# Editing an antibody against 7,8-dihydroneopterin aldolase

The target is 7,8-dihydroneopterin aldolase from Cyanophyceae: MTSTTPDLDAIEISGIRCYGYTGYFPEEQVLGQWFEVDLTIWMDLSVTGSDDQLENTLNYADVVERVTNLLETSRFKTIEKLNAVVIEAVLAFDPVQKVHSRLVKVSPPIPRFEGSIAIAMTRTKGGPA

The starting antibody Fv, numbered sequentially along each chain: VH: EVKLEESGGGLVQPGGSMKLSCAASGFTFSDDLMNWVRQSPEKGLEWVAEILNKAFNNAIYYAESVKERFTILRDDSKSSVYLQMNSLRAEDTGIYYCSRYKYFGGYVSPYAGAVWGAGTTVTVSS VL: DIQMTQSPTSLSASVGETVTITCRTSENRLYKLTWYQQKQGKSPQVLVYNSFKLKDGVPSRFSGSGSGTQYSLKINSLQPEDFGTYYCQHENSKTITFGGGTKLEIK

All structures and outcomes here are computed predictions, not laboratory measurements.

## Step 1: heavy-chain phenylalanine 56 to tyrosine

In the starting design, the first incumbent, Phe56 of CDR-H2 rests against target Pro111. What does adding a hydroxyl do?

Prediction: The edit is expected to reduce affinity. No reliable pose emerges; the site may poorly accommodate a longer, more polar side chain.

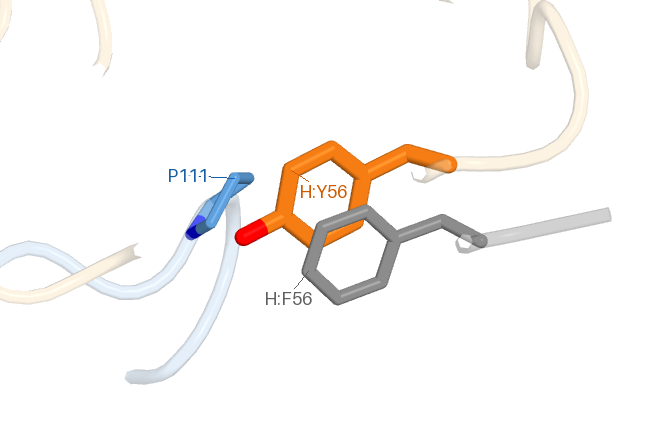
Heavy-chain phenylalanine 56 to tyrosine beside target Pro111, with the old side chain gray, the new one orange and target residues blue. In every panel, a dashed line is a polar contact in that particular model; the discussion ignores those that don't recur across predictions.

## Step 2: heavy-chain phenylalanine 104 to aspartate and tyrosine 111 to histidine; light-chain tyrosine 49 to leucine and asparagine 92 to tyrosine

Phe104 contacts target Glu27 and Leu31, while Tyr111 has no stable partner. Tyr49 grazes target Tyr19, and Asn92 grazes target Arg112 and Glu114. How does this combination fare?

Prediction: It comes out behind, with no dependable pose. Asp104 might repel target Glu27, but no edit is isolated.

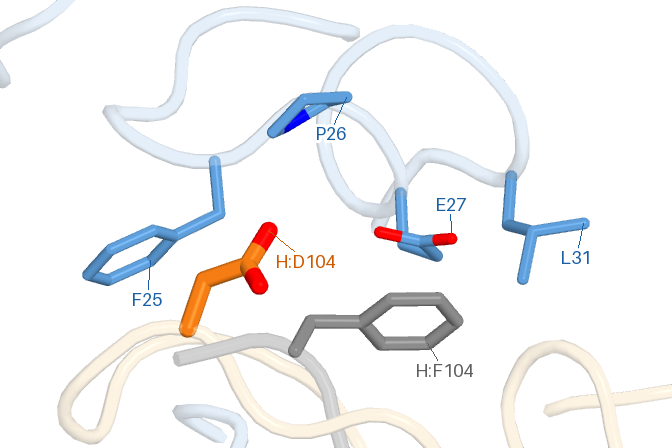
Heavy-chain phenylalanine 104 to aspartate, with target Phe25, Glu27 and Leu31.

## Step 3: light-chain phenylalanine 52 to isoleucine and glutamate 91 to tyrosine

Phe52 lies against target Arg17 and Trp34, and Glu91 brushes target Glu114. What follows from replacing both?

Prediction: Predicted binding is improved, and this becomes the incumbent. Ile52 packs against target Tyr19 and Trp34, while Tyr91 lightly touches target Pro111 and Arg112. Removing an acid near Glu114 may help, although light-chain Arg29 loses its salt bridge there.

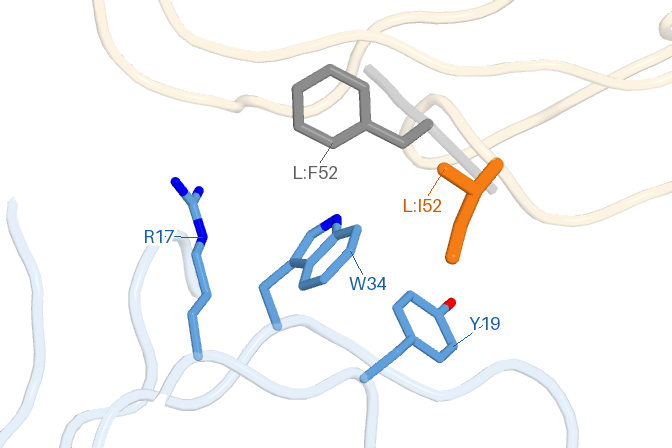
Light-chain phenylalanine 52 to isoleucine, with target Arg17, Tyr19 and Trp34.

## Step 4: light-chain lysine 32 to arginine

Lys32 of CDR-L1 hydrogen-bonds to the backbone of target Pro108. Does the kind of positive side chain matter?

Prediction: Arginine is favored by the calculation and carried forward. It hydrogen-bonds to target Ser107 and lies against Ser107 and Pro109. Its flat guanidinium group, rich in donors, probably suits this loop.

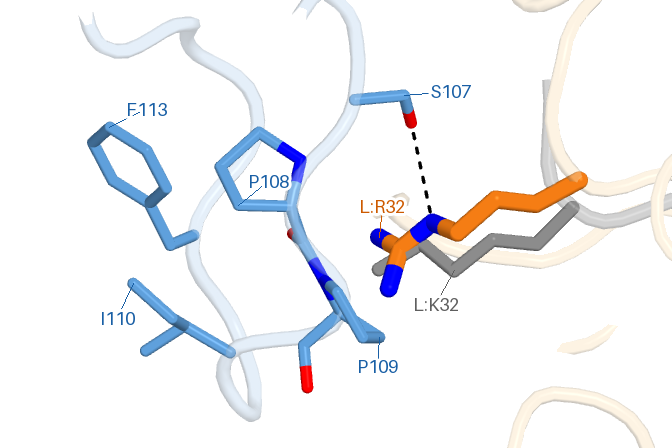
Light-chain lysine 32 to arginine, with target Ser107, Pro108 and Pro109.

## Step 5: light-chain arginine 32 to tyrosine and isoleucine 52 to tyrosine

Arg32 holds target Ser107 and Pro109; Ile52 meets target Tyr19 and Trp34. How do aromatic rings compare?

Prediction: The pair falls far behind, and no trustworthy pose is found. Losing arginine's donors is a plausible cause, though Tyr52 may contribute.

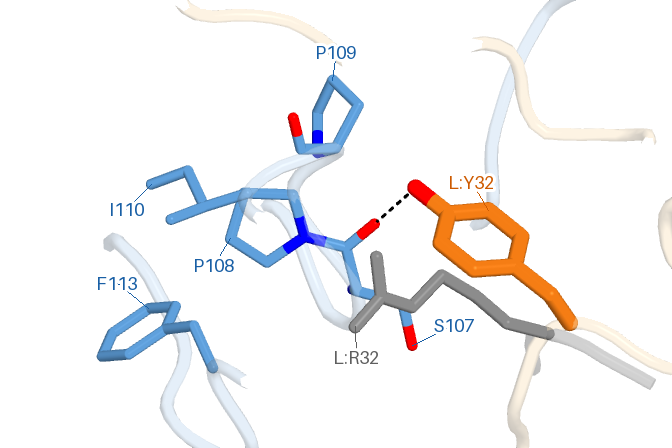
Light-chain arginine 32 to tyrosine, with target Ser107, Pro108 and Pro109.

## Step 6: heavy-chain phenylalanine 104 to valine; light-chain serine 93 to alanine

Phe104 covers target Phe25, Glu27 and Leu31, while Ser93 skims target Arg112 and Glu114. What happens when both shrink?

Prediction: Predicted binding is reduced. Val104 retains only Glu27, and Ala93 makes backbone hydrogen bonds to Arg112 and Glu114. Heavy-chain Tyr107 loses contact with target Lys105 and Ile110. These mixed changes leave the cause unclear.

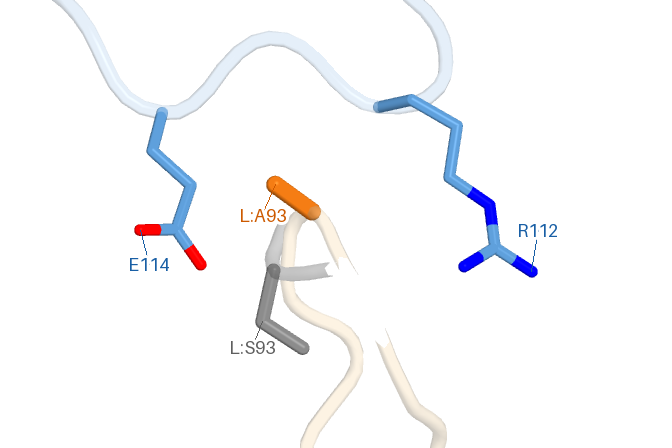
Light-chain serine 93 to alanine, with target Arg112 and Glu114.

## Step 7: heavy-chain phenylalanine 104 to valine, valine 108 to leucine and tyrosine 111 to isoleucine; light-chain asparagine 92 to glycine

Phe104 still covers target Phe25, Glu27 and Leu31. Val108 contacts target Pro111 and bonds backbone to backbone with target Pro109. Tyr111 grazes target Leu31, and Asn92 grazes target Glu114. What is their joint effect?

Prediction: The set is expected to enhance affinity and becomes the incumbent. Leu108 keeps its backbone bond and packs against both prolines, while Ile111 settles against Leu31. Val104 and Gly92 make only faint contact. Better nonpolar packing may explain the gain; valine 104 has now appeared in both outcomes, so its own effect is unresolved.

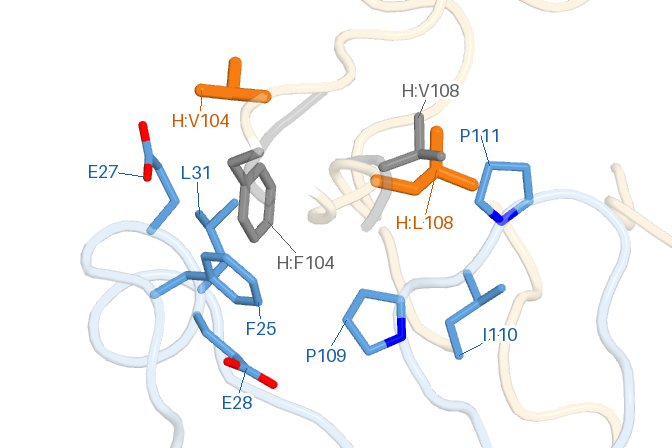
Heavy-chain valine 108 to leucine and phenylalanine 104 to valine, with target Phe25, Pro109 and Pro111.

## Step 8: heavy-chain glycine 106 to glutamate; light-chain isoleucine 96 to tyrosine

Gly106 brushes target Phe25 and Pro109, and Ile96 brushes target Arg112. What do larger residues bring?

Prediction: The calculation disfavors them. Glu106 packs against Phe25, while Tyr96 remains peripheral. Heavy-chain Leu108 loses its packing on Pro109, and light-chain Arg29 and Tyr31 lose bonds to target Glu36, possibly outweighing the contacts gained.

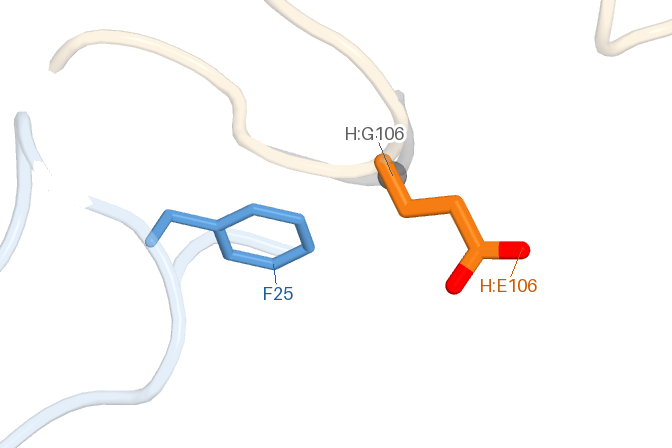
Heavy-chain glycine 106 to glutamate, with target Phe25.

## Step 9: heavy-chain serine 109 to valine

Ser109 of CDR-H3 only skims target Leu31. How does a nonpolar replacement do?

Prediction: Valine comes out behind. It contacts target Glu27 and Leu31, but heavy-chain Ile111 loses Leu31, suggesting that the new packing displaces the old.

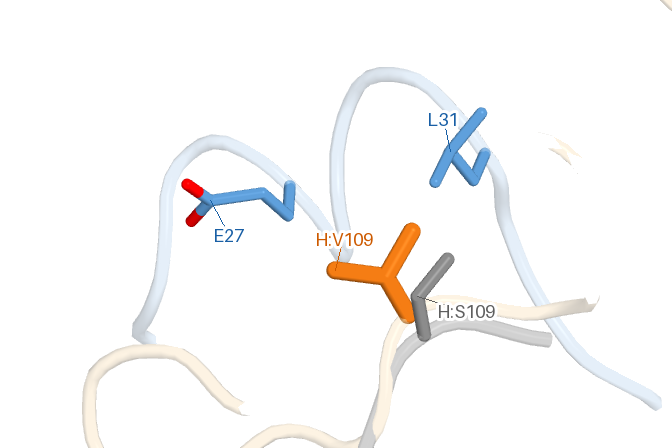
Heavy-chain serine 109 to valine, with target Glu27 and Leu31.

## Step 10: heavy-chain proline 110 to methionine; light-chain tyrosine 91 to lysine

Pro110 rests on target Leu31, and Tyr91 now packs against target Pro111 and Arg112. What do flexible side chains change?

Prediction: Predicted binding is greatly reduced. Neither new residue keeps a stable contact, and heavy-chain Glu50 loses its salt bridge to Arg112. Proline may have braced CDR-H3, and lysine may repel Arg112.

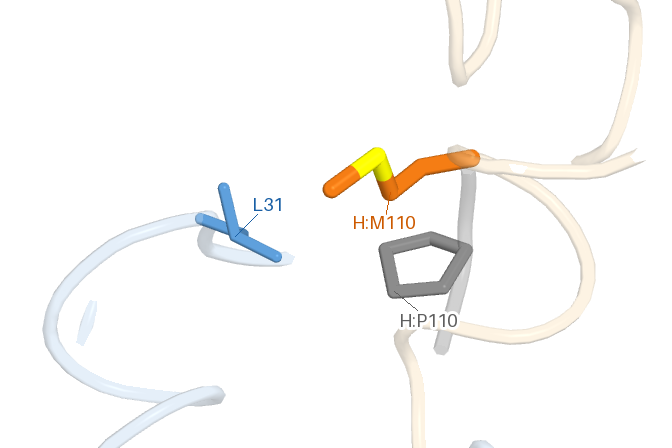
Heavy-chain proline 110 to methionine, with target Leu31.

## Step 11: light-chain lysine 53 to methionine and isoleucine 96 to valine

Lys53 lies along target Tyr19 and hydrogen-bonds to target Tyr21; Ile96 grazes target Arg112. How much do these edits matter?

Prediction: Predicted binding is essentially unchanged, so the incumbent stays. Met53 keeps the Tyr19 packing without the hydrogen bond, suggesting that bond is dispensable. Val96 remains marginal.

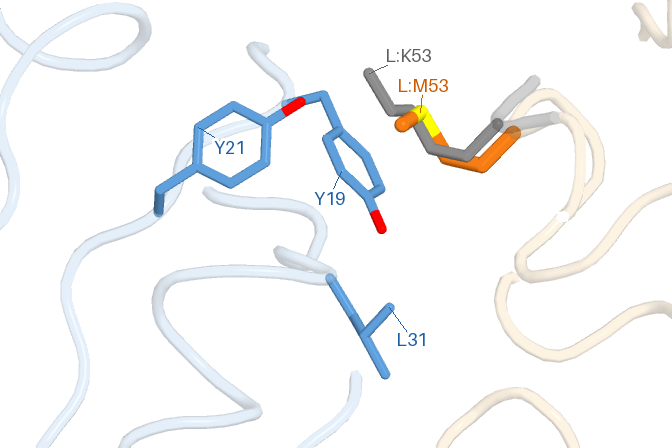
Light-chain lysine 53 to methionine, with target Tyr19 and Tyr21.

## Step 12: heavy-chain phenylalanine 56 to leucine and glycine 113 to methionine; light-chain leucine 30 to asparagine and serine 93 to glutamate

Phe56 contacts target Pro111, and Ser93 touches target Glu114, bonding through the backbone. Gly113 and Leu30 lack steady partners. Where does this set land?

Prediction: It comes out ahead and becomes the incumbent. Leu56 keeps Pro111, and Met113 has no lasting contact. Asn30 meets target Val106 and makes a backbone hydrogen bond with target Ser107. Glu93 keeps its bond and packs against target Arg112 and Glu114, while light-chain Arg29 regains its Glu114 salt bridge. Together, these contacts may offset placing Glu93 near another acid.

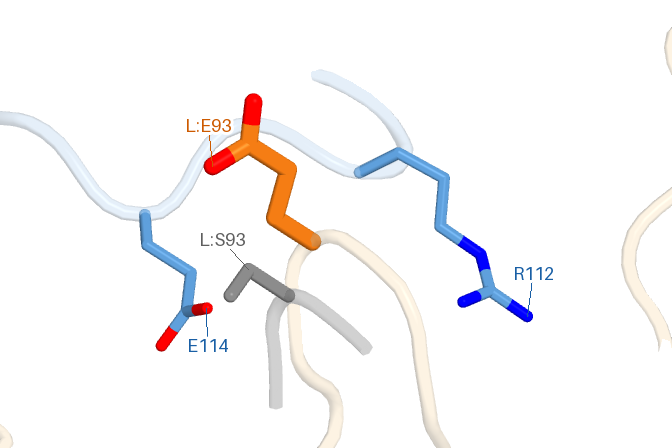
Light-chain serine 93 to glutamate, with target Arg112 and Glu114.

## Step 13: heavy-chain lysine 102 to glutamate

Lys102 forms a salt bridge with target Glu27. What does reversing its charge do?

Prediction: This is expected to reduce affinity sharply. Glu102 merely grazes target Leu31, and heavy-chain Tyr107 loses target Phe25 and Glu27. Replacing attraction with repulsion probably unseats CDR-H3.

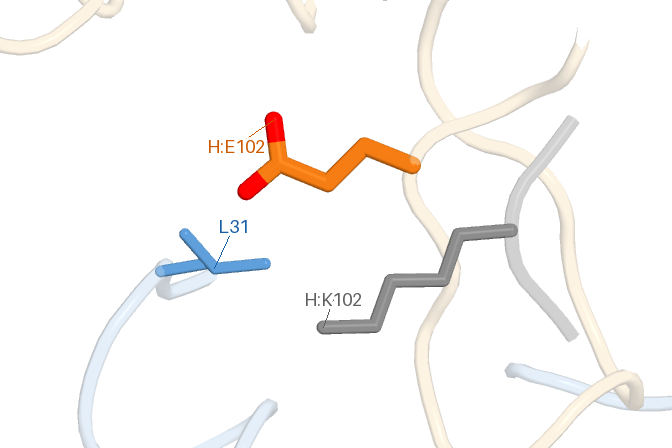
Heavy-chain lysine 102 to glutamate near target Leu31, with the old binder overlaid on the new pose.

## Step 14: heavy-chain proline 110 to tyrosine; light-chain arginine 29 to isoleucine, tyrosine 91 to leucine and isoleucine 96 to leucine

Pro110 contacts target Leu31, and Arg29 pairs with target Glu114. Tyr91 lies against target Pro111 and Arg112, which Ile96 also brushes. How do the replacements compare?

Prediction: They are strongly disfavored by the calculation. Tyr110 keeps Leu31 and Leu96 still brushes Arg112, but Ile29 loses contact and Leu91 only skims Glu114. The salt bridges to Glu114 and target Glu27 both disappear, a likely part of the cost.

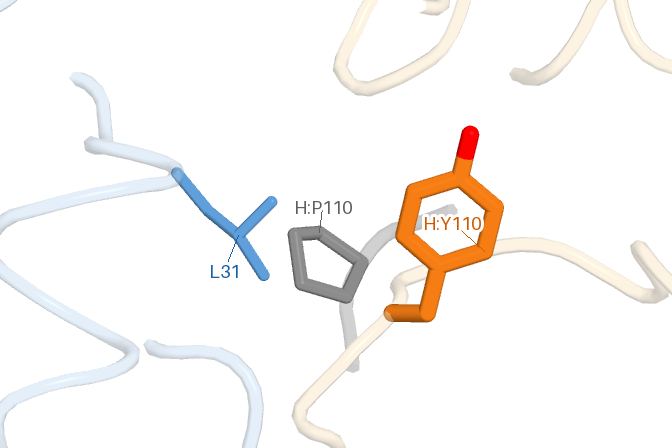
Heavy-chain proline 110 to tyrosine near target Leu31, with the old binder overlaid on the new pose.

## Step 15: heavy-chain leucine 56 to arginine; light-chain tyrosine 31 to arginine, arginine 32 to tyrosine and tyrosine 91 to arginine

Leu56 touches target Pro111, and Tyr91 touches target Pro111 and Arg112. Tyr31 contacts target Arg17, Trp34 and Val106. Arg32 now hydrogen-bonds to target Ser107 and the backbone of target Val106, Phe113, Glu114 and Gly115. What does redistributing charge do?

Prediction: Predicted binding is much reduced. Arg31 gains a salt bridge to target Glu36 but sits near Arg17, and Arg91 sits near Arg112. Tyr32 loses the hydrogen bonds, and Arg56 scarcely reaches Pro111. Repulsion and lost bonds probably both contribute.

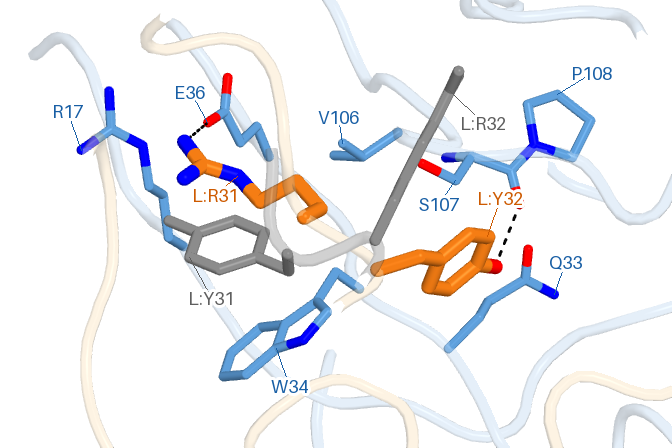
Light-chain arginine 32 to tyrosine and tyrosine 31 to arginine, with target Arg17, Trp34, Glu36 and Ser107.

## Step 16: light-chain lysine 53 to phenylalanine and tyrosine 91 to tryptophan

Lys53 contacts target Tyr19 and Tyr21; Tyr91 contacts target Pro111 and Arg112. What does extra aromatic bulk do?

Prediction: The design comes out far behind. The pose shifts, taking Phe53 to target Glu27, Val30 and Leu31 and leaving Trp91 just touching target Pro109. One or both rings may not fit the earlier arrangement.

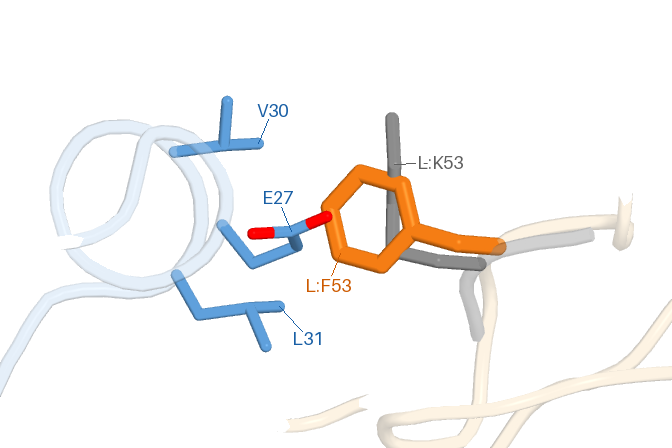
Light-chain lysine 53 to phenylalanine near target Glu27, Val30 and Leu31, with the old binder overlaid on the new pose.

## Step 17: heavy-chain glycine 105 to leucine and tyrosine 107 to phenylalanine; light-chain arginine 32 to tryptophan and tyrosine 49 to leucine

Gly105 grazes target Phe25, and Tyr107 spans target Phe25, Glu27, Glu28 and Pro109. Arg32 bonds to target Ser107 and the surrounding backbone, while Tyr49 rests on target Leu31. How does a more hydrophobic surface fare?

Prediction: The calculation heavily disfavors it. Leu105 packs against Phe25, but Phe107 loses the glutamates and Leu49 barely reaches Leu31. Trp32 lies along the target loop, hydrogen-bonding only to the Ser107 backbone. The added packing apparently cannot replace the lost polar contacts, including the salt bridge to Glu27.

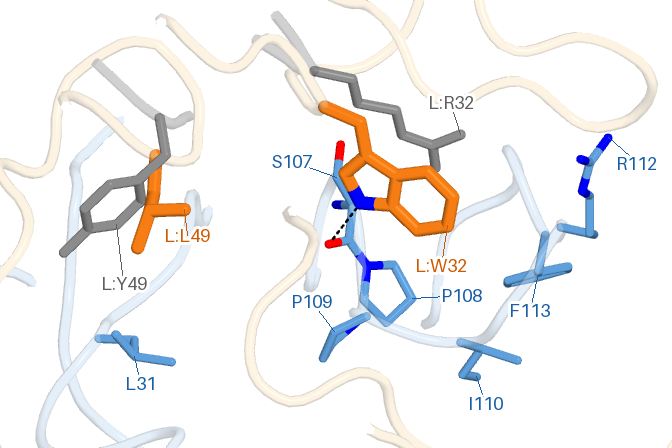
Light-chain arginine 32 to tryptophan and tyrosine 49 to leucine, with target Leu31, Ser107, Pro109 and Phe113.

## The resulting design

The best design is the incumbent from step 12, which also carries the edits of steps 3, 4 and 7. Its modelled interface is confident, and its predicted binding is far better than at the start.

Its sequence: VH: EVKLEESGGGLVQPGGSMKLSCAASGFTFSDDLMNWVRQSPEKGLEWVAEILNKALNNAIYYAESVKERFTILRDDSKSSVYLQMNSLRAEDTGIYYCSRYKYVGGYLSPIAMAVWGAGTTVTVSS VL: DIQMTQSPTSLSASVGETVTITCRTSENRNYRLTWYQQKQGKSPQVLVYNSIKLKDGVPSRFSGSGSGTQYSLKINSLQPEDFGTYYCQHYGEKTITFGGGTKLEIK

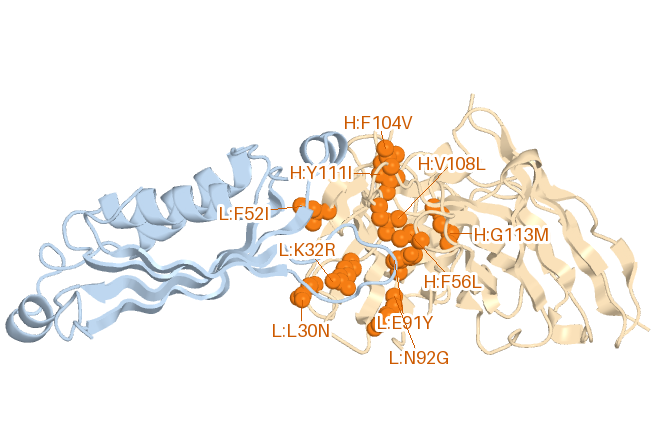
The whole final complex, with the target pale blue, the binder pale orange and side chains that differ from the start as orange spheres.

## What this target wants

The predictions favor a close grip on the target loop from Val106 to Gly115. Arginine at light-chain 32 supplies hydrogen bonds there and outperforms lysine; every design with an aromatic replacement falls far behind, though always alongside other edits. Target Pro109 and Pro111 take nonpolar packing from heavy-chain Leu108, with heavy-chain Leu56 and light-chain Tyr91 also against Pro111.

The favored design pairs opposite charges: heavy-chain Lys102 with target Glu27, heavy-chain Glu50 with target Arg112, and light-chain Arg29 with target Glu114. Only Lys102 is probed alone. Heavy-chain Pro110 and Ile111 cover target Leu31, heavy-chain Tyr107 meets target Phe25, and light-chain Tyr31 and Ile52 cover target Trp34.

The predictions argue against an acid at heavy-chain 102, tyrosine at heavy-chain 56 and valine at heavy-chain 109. Less certainly, because the edits come in groups, they disfavor replacing heavy-chain Pro110 or light-chain Tyr91, and placing positive charges beside target Arg17 or Arg112.